The target is the mannose-specific IIA component of a PTS system from Erysipelotrichaceae.

Target sequence: MRKILIASHGKFAEGVVDTVTFFAGEQNISFICAYIDNQSLQEKIEVALQDIKEEDELVIFTDLLGGSVNRAFLPYLQRQHTHIITGVNLAVILEIVAKQDDYLMNEEVNAIVNEAQKQLVYLNCYEVMTSEDDE

Starting antibody Fv, numbered sequentially along each chain: VH: EVKLEESGGGLVQPGGSMKLSCVASGFNFKGSDMNWVRQSPEKGLEWVAEIDPENDDEGTHYAESVKGRFTISRDDSKSSVYLQMNNLRPEDTGIYYCTRFFSTSFDYWGQGTLVTVSA VL: DIVLTQSPASLAVSLGQRATISCRASESPNGNVPVIINWFQQKPGQPPKLLIYSTTNLASGVPARFSGSGSGTDFSLNIHPMEEDDIAMYFCQQSLILPTTFGGGTKLEIK

In silico complex, binder last:
């Protein structure tokens, strides 16, 4: 089964899950909001992952590349069927949520990330044409 | 304007103790990962300790060379980070910088405070 | 621990020319964790100053004549054109893998 976890400094993760539920309905998504109370990040991770089985696929989204929340999940890179995606936008999360139950391959996840990056644009300078398109 | 100001350095004999302080302003200290980085001619730049926004010991990390001897702590009400250094050795000699780690980098640095461990 | 090896240890470059400083990372015991390199400039009596973060991104206020590149274990800082203000020590640093580590530094001088 695919288990999705969103983790962030502060309440960003909670807001993202709320937005994902708005667009995609109820999903099996857990979230961690770090540094908002007295429970440590490691305790929150243990609680969020306590029911994960060896065969489960785990997809972890974090807010900042290299931040303490992102780094807390680095040990999980050794686990099979585990994907860590950081610096997230809504597009990458919605795309993963919409995928079928089959295990995601690394090249597939990387392609999803590459496409999602194209959704972060500065509209004032956004080019709507390629070399072969007209306006 | 961002400022980090270290204090508490000086001369100390081997085996002695010293506490460094750093007072921060101009950014959200409470939410920040704070660090000590030291510099010496022999070893160059060396990370010493980090304290996350956590309120407990799980948010502290140490270089192997200082584990068990140094303790990093913070007081968010004073926007301050501290480094308690015990059982000091000559190889702990150097300039100690207070710095903030944000995302992938150390973006704010203090001017440093000199610690000299010599008989 | 990730060991960063900078080369050369000292470099003299004529004004207006290109300075290139290399940083090579040792392989991590956990081979899945990528190496991300930051670059710092340090002038005498001053703390390090961030120039490049996340391998290629210019820090705020840093002139466009500085650039970073690389991937895997091999990384470079380029300065072109070389100016007098660029005389300093330069350090690479990796940040994702604890303990974070620094290169040994490169002294950059005018030829």
């Amino acid at each position: 089964m695919r288990k999705i976890l969103i983790a962030s400094h502060g309440k960003f993760a909670e807001g993202v899950v709320d937005t994902v539920t708005f667009f995609a309905g109820e999903q099996n998504i857990s979230f961690i909001c770090a540094y908002i109370d007295n429970q440590s990040l490691q305790e929150k991770i243990e609680v969020a992952l306590q029911d994960i089985k060896e065969e489960d696929e785990l997809v972890i989204f974090t807010d900042l590349l290299g931040g303490s929340v992102n780094r807390a999940f680095l040990p999980y890179l050794q686990r099979q069927h585990t994907h860590i995606i950081t610096g997230v936008n809504l597009a990458v999360i919605l795309e993963i949520v919409a995928k079928q139950d089959d295990y995601l391959m690394n090249e597939e996840v990387n392609a999803i990330v590459n496409e999602a990056q194209k959704q972060l644009v500065y509209l004032n300078c956004y080019e709507v044409m390629t070399s072969e398109d007209d306006e | 304007e961002v400022k980090l100001e270290e204090s508490g350095g000086g001369l100390v004999q081997p085996g002695g103790s010293m506490k460094l302080s750093c007072v921060a302003s101009g950014f959200n200290f409470k939410g920040s990962d704070m660090n000590w980085v030291r510099q010496s001619p022999e070893k160059g730049l060396e990370w010493v300790a980090e304290i996350d926004p956590e309120n407990d010991d799980e948010g502290t990390h140490y270089a192997e060379s200082v584990k068990g001897r140094f303790t990093i702590s913070r007081d968010d009400s004073k926007s301050s980070v501290y480094l308690q250094m015990n059982n000091l050795r000559p190889e702990d000699t150097g300039i100690y910088y207070c710095t903030r780690f944000f995302s992938t980098s150390f973006d704010y640095w203090g001017q440093g405070t000199l610690v000299t461990v010599s008989a | 621990d990730i060991v960063l090896t900078q080369s050369p240890a000292s470099l003299a470059v004529s004004l207006g020319q290109r300075a290139t400083i290399s940083c090579r990372a040792s392989e991590s015991p956990n081979g899945n964790v990528p190496v991300i390199i930051n670059w710092f400039q340090q002038k005498p009596g001053q703390p390090p100053k961030l120039l490049i973060y996340s391998t290629t991104n210019l820090a705020s206020g840093v002139p466009a004549r500085f650039s970073g590149s690389g991937s895997g274990t091999d990384f470079s800082l380029n300065i072109h054109p070389m100016e007098e203000d660029d005389i300093a020590m330069y350090f690479c640093q990796q940040s994702l893998i604890l303990p974070t580590t620094f290169g040994g530094g490169t002294k950059l001088e005018i030829k």

All structures are computed models, and the binding outcomes drawn from them are predictions rather than measurements.

## Variant 1

With heavy-chain D56N and T104V and light-chain N32F, predicted recognition of the target is essentially unaltered. In CDR-L1, F32 gives up asparagine's hydrogen bond to the target's L77 backbone but lies against both L77 and Q78, possibly an even trade. Heavy-chain N56 still grazes target S40, and V104 keeps threonine's contact with target L65.

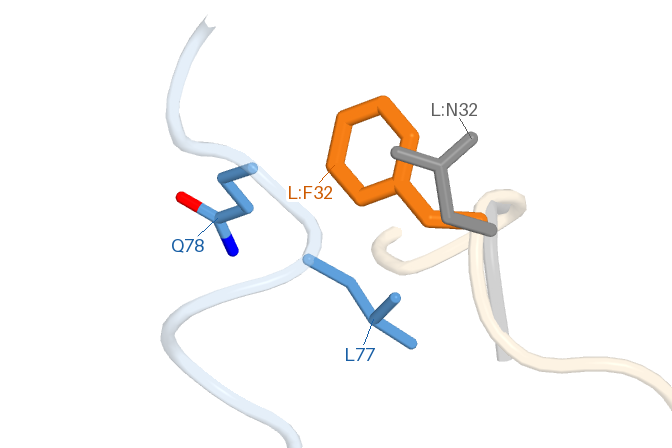
Light-chain N32F beside target L77 and Q78, with the old side chain gray, the new one orange and target residues blue. Here and below, any dashes link polar atoms that lie close in one sampled model; the text goes by what most predictions agree on, which may be fewer bonds.

## Variant 2

A single swap is made, heavy-chain S103G, and predicted binding declines. In the parent, this CDR-H3 serine hydrogen-bonds to the backbone of target L65. Glycine lacks the hydroxyl and is more flexible, so the loop may lose an anchor, although the variant cannot be placed reliably enough to tell.

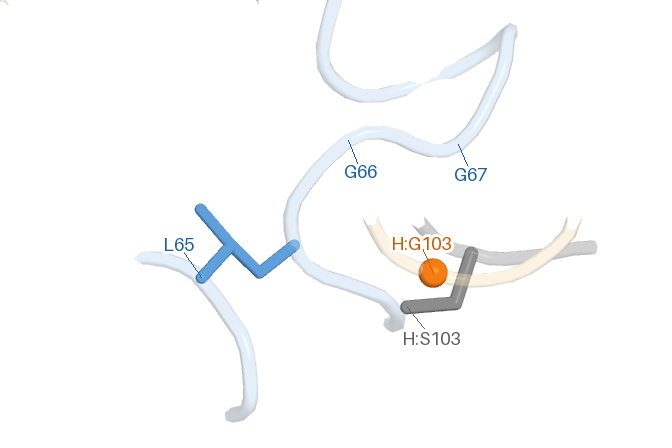
Heavy-chain S103G with target L65, G66 and G67.

## Variant 3

The variant with heavy-chain N55H and D56F and light-chain L96M is predicted to bind on par with the parent. In CDR-H2, position 55 still has no stable partner, while F56 rests on target N38 and S40. In CDR-L3, M96 turns a glancing contact with target L74 into a firmer one. Heavy-chain E58 loses its hydrogen bond to target S40, which may offset these additions.

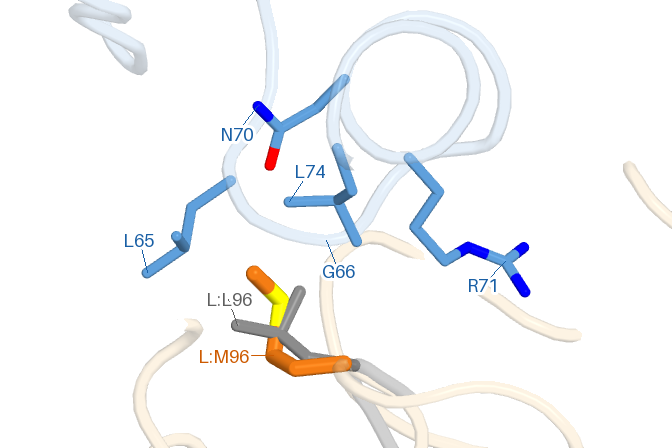
Light-chain L96M with target L65, G66, N70, R71 and L74.

## Variant 4

When heavy-chain D33E and F101R are combined with light-chain N32I, predicted recognition improves greatly. In CDR-H1, the longer E33 keeps the salt bridge to target R71 and also reaches S68, hydrogen-bonding to its side chain and backbone. In CDR-H3, R101 lies against R71 as phenylalanine did and adds a hydrogen bond to the target's G66 backbone. Nearby binder acids may temper the repulsion between the arginines.

Light-chain I32 trades the hydrogen bond to target L77 for packing across L77 and Q78. No swap can be credited alone, and all three pass into the new parent.

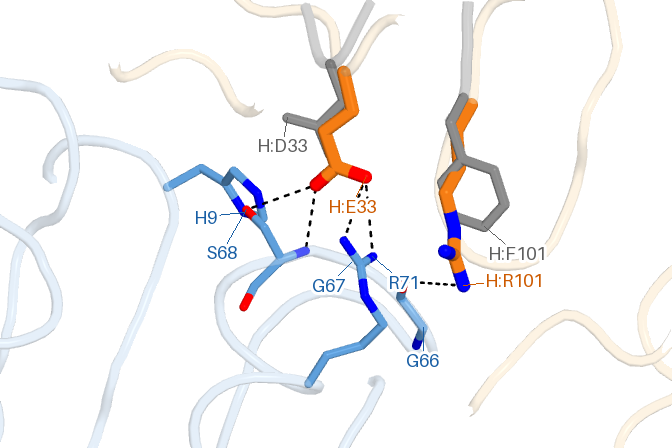
Heavy-chain D33E and F101R with target H9, G66, G67, S68 and R71.

## Variant 5

Heavy-chain S103G is made in the new parent, and the predicted outcome is an improvement. The hydrogen bond to target L65 disappears, and glycine only skims the L64–G67 loop. The contacts do not explain the reversal from variant 2. With heavy-chain R101 now holding the target loop, flexibility may be worth more than the hydroxyl. G103 is carried forward.

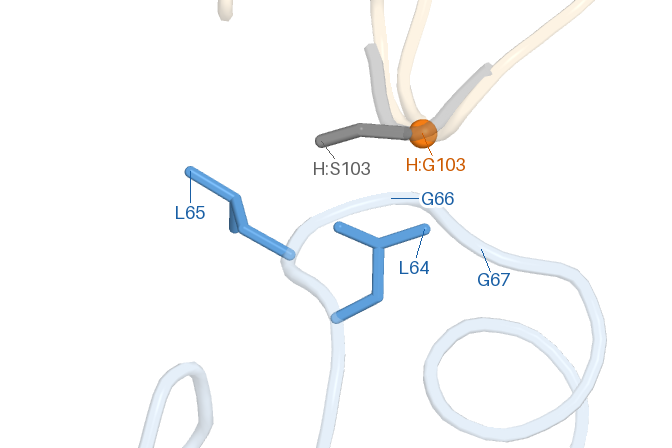
Heavy-chain S103G with target L64, L65, G66 and G67.

## Variant 6

Heavy-chain D52G and T104V with light-chain S54V leave expected affinity close to the parent's. Light-chain V54, in CDR-L2, settles against target L65 as heavy-chain V104 eases away from it. G52 loses aspartate's faint contacts. Elsewhere in the heavy chain, N55 and D56 gain hydrogen bonds to target Y35 while E33 releases S68, so gains and losses appear to cancel.

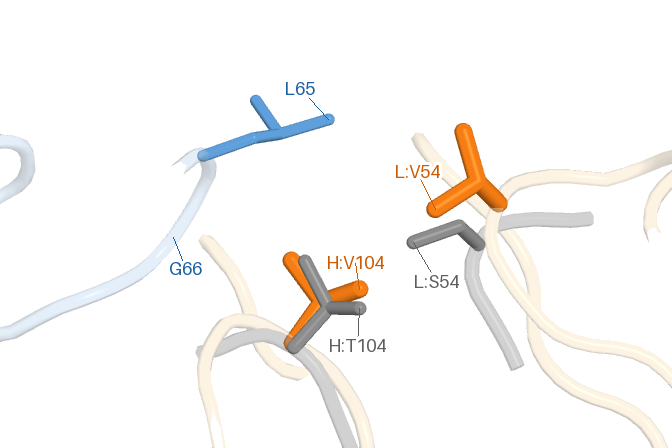
Heavy-chain T104V and light-chain S54V with target L65 and G66.

## Variant 7

Should heavy-chain P53I and T104R be made, recognition is predicted to deteriorate sharply. In the parent, P53 rests on target Y35 and T104 on target L65. Removing proline may loosen CDR-H2, and a long, charged arginine may fit poorly beside leucine. The variant has no dependable modeled position, so both explanations remain tentative.

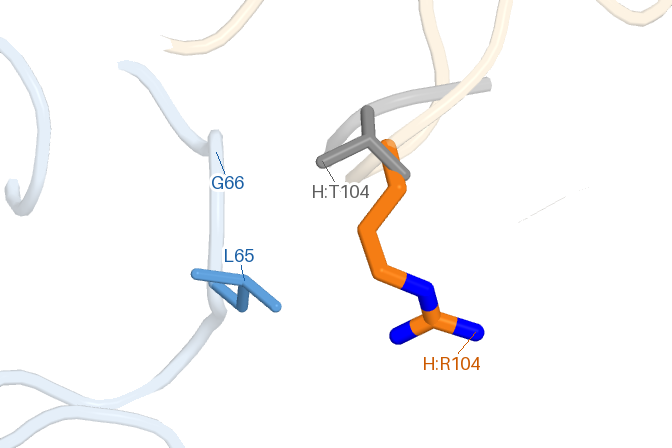
Heavy-chain T104R with target L65 and G66.

## Variant 8

Two heavy-chain swaps are made, G103I and T104V, and the outcome is a large decline in predicted binding. I103 packs against target L64 and L65, which glycine only skimmed, and V104 against L65 and G66, but heavy-chain F102 loses L64. Because T104V appeared in variants 1 and 6 without a net penalty, bulk at 103 is the likelier cause, perhaps by displacing F102.

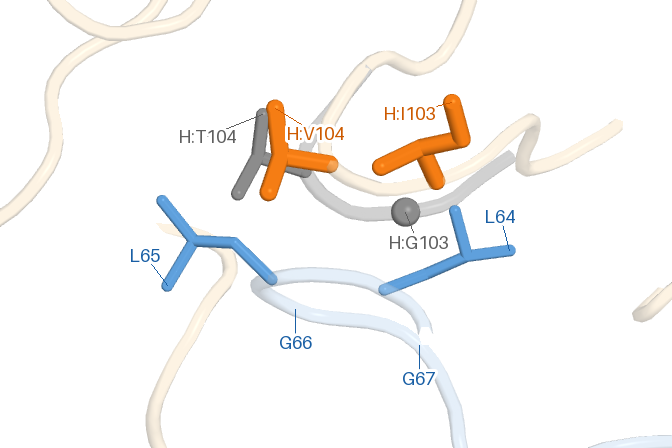
Heavy-chain G103I and T104V with target L64, L65, G66 and G67.

## Variant 9

The variant with heavy-chain N55L and light-chain V33T and T55N is predicted to bind more tightly than the parent. Heavy-chain L55 reaches target D37, where asparagine had no lasting contact. Light-chain T33 keeps valine's contact with target L74 and adds L77, and light-chain N30 comes to rest on Q78. Light-chain position 55 remains without a steady partner. Broader packing may explain the gain, and the three swaps are retained together.

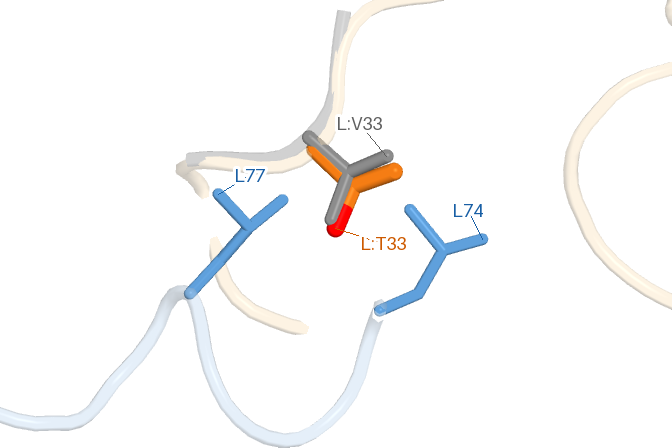
Light-chain V33T with target L74 and L77.

## Variant 10

With heavy-chain L55I, D56G and G103K, predicted recognition deteriorates severely. I55 keeps target D37 and adds I36, while G56 loses only a faint contact with N38. K103 merely brushes the target, but its CDR-H3 neighbors let go: R101 loses its hydrogen bond to target G66, F102 its packing on L64, and T104 a backbone hydrogen bond with L65. As in variant 8, a large residue at 103 may distort the loop.

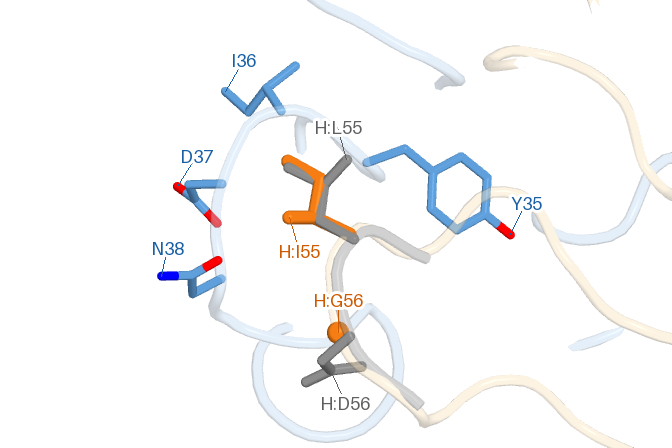
Heavy-chain L55I and D56G with target Y35, I36, D37 and N38.

## Variant 11

The binder receives heavy-chain D52L and light-chain N30D, and predicted binding improves. L52 packs against target S68, whereas aspartate only grazed Y35, S68 and R71. Leucine may fill this space better without the cost of burying a charge. Light-chain D30 keeps asparagine's contact with target Q78. The two contributions are not separated, and both swaps enter the parent.

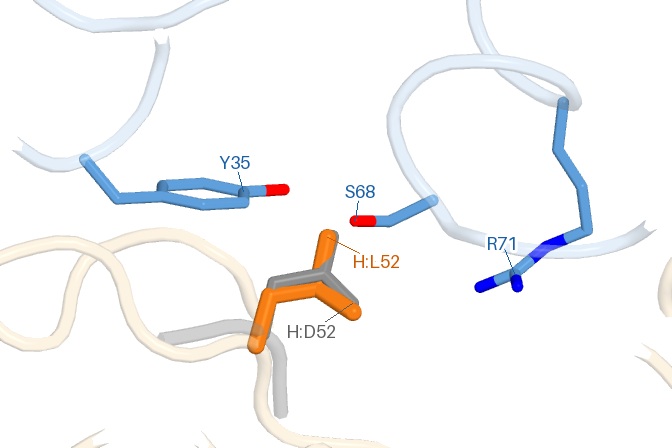
Heavy-chain D52L with target Y35, S68 and R71.

## Variant 12

The variant with heavy-chain E33W is predicted to bind more loosely than the parent. Tryptophan covers target G67, S68 and R71 but forfeits glutamate's salt bridge to R71 and hydrogen bonds to S68. Heavy-chain R101 also loses its packing on R71. This lone swap suggests that charge and hydrogen bonding matter more here than surface coverage.

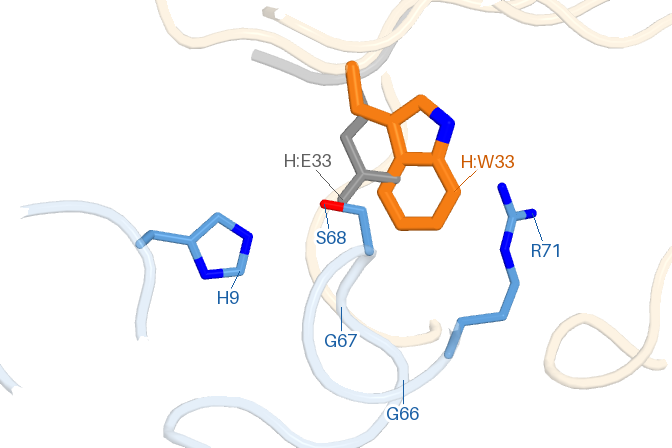
Heavy-chain E33W with target H9, G66, G67, S68 and R71.

## Variant 13

If heavy-chain E50K and light-chain L96F are introduced, recognition is expected to deteriorate greatly. In CDR-H2, K50 replaces a salt bridge to target R71 with a nearby positive charge. F96 spreads from target L74 onto G66 and R71, while heavy-chain E33 loses its hold on S68. Charge repulsion is the most plausible cause, though crowding by phenylalanine may contribute.

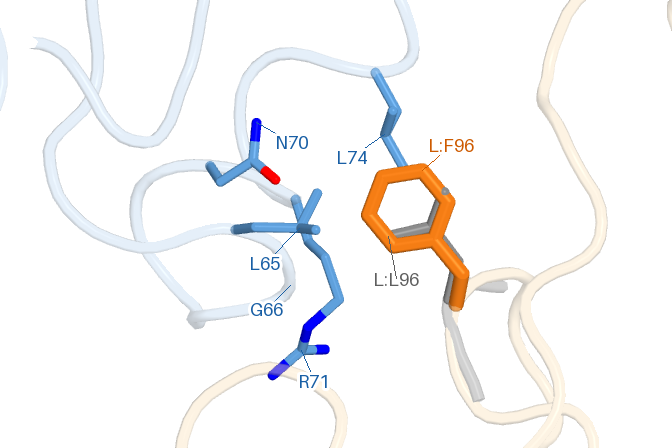
Light-chain L96F with target L65, G66, N70, R71 and L74.

## Variant 14

Heavy-chain L55R and light-chain V35I are made, with no appreciable change in predicted binding. R55 lies against target I36 and D37, as leucine does, and adds a hydrogen bond to the I36 backbone. The cost of ordering a flexible arginine may cancel that gain. Light-chain position 35 has no consistent target contact with either residue, and the parent is kept.

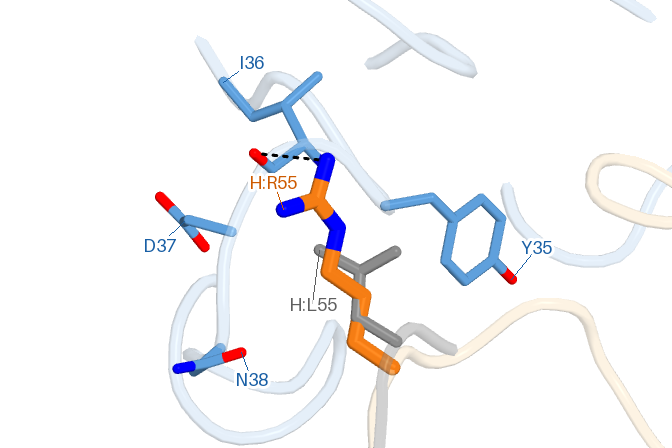
Heavy-chain L55R with target Y35, I36, D37 and N38.

## Final design

Variant 11 is the best design overall, with a confidently modeled interface and predicted binding far better than at the start. It carries heavy-chain D33E, D52L, N55L, F101R and S103G, and light-chain N30D, N32I, V33T and T55N.

Final sequence: VH: EVKLEESGGGLVQPGGSMKLSCVASGFNFKGSEMNWVRQSPEKGLEWVAEILPELDDEGTHYAESVKGRFTISRDDSKSSVYLQMNNLRPEDTGIYYCTRRFGTSFDYWGQGTLVTVSA VL: DIVLTQSPASLAVSLGQRATISCRASESPDGITPVIINWFQQKPGQPPKLLIYSNTNLASGVPARFSGSGSGTDFSLNIHPMEEDDIAMYFCQQSLILPTTFGGGTKLEIK

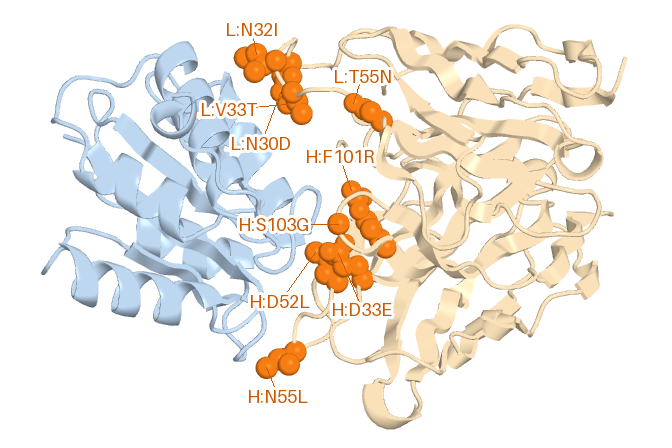
The final complex, with the target pale blue, the binder pale orange and side chains that differ from the start as orange spheres.

## What the target favors

The predictions favor acidic partners for target R71 at heavy-chain 33 and 50, with glutamate at 33 long enough to reach S68 too. At the target's L64–G67 loop, they favor heavy-chain R101 as a hydrogen-bond donor, aromatic F102 on L64, and threonine or valine at 104 beside L65, which light-chain I36 also contacts. Glycine is preferred at heavy-chain 103, but only after the swaps of variant 4.

Around this center, the favored design packs heavy-chain L52 on target S68, P53 and E54 on Y35, and L55 on I36 and D37, with E54 also hydrogen-bonding to the L41 backbone. Light-chain D30, I32, T33 and L96 cover the target's helical L74, L77 and Q78 with modestly sized side chains.

The predictions argue against replacing the acid at heavy-chain 33 with an aromatic ring and, less directly, against positive charge at heavy-chain 50, bulk at 103, and the pairing of P53I with T104R. Added contacts bring little predicted benefit when existing ones are lost in exchange.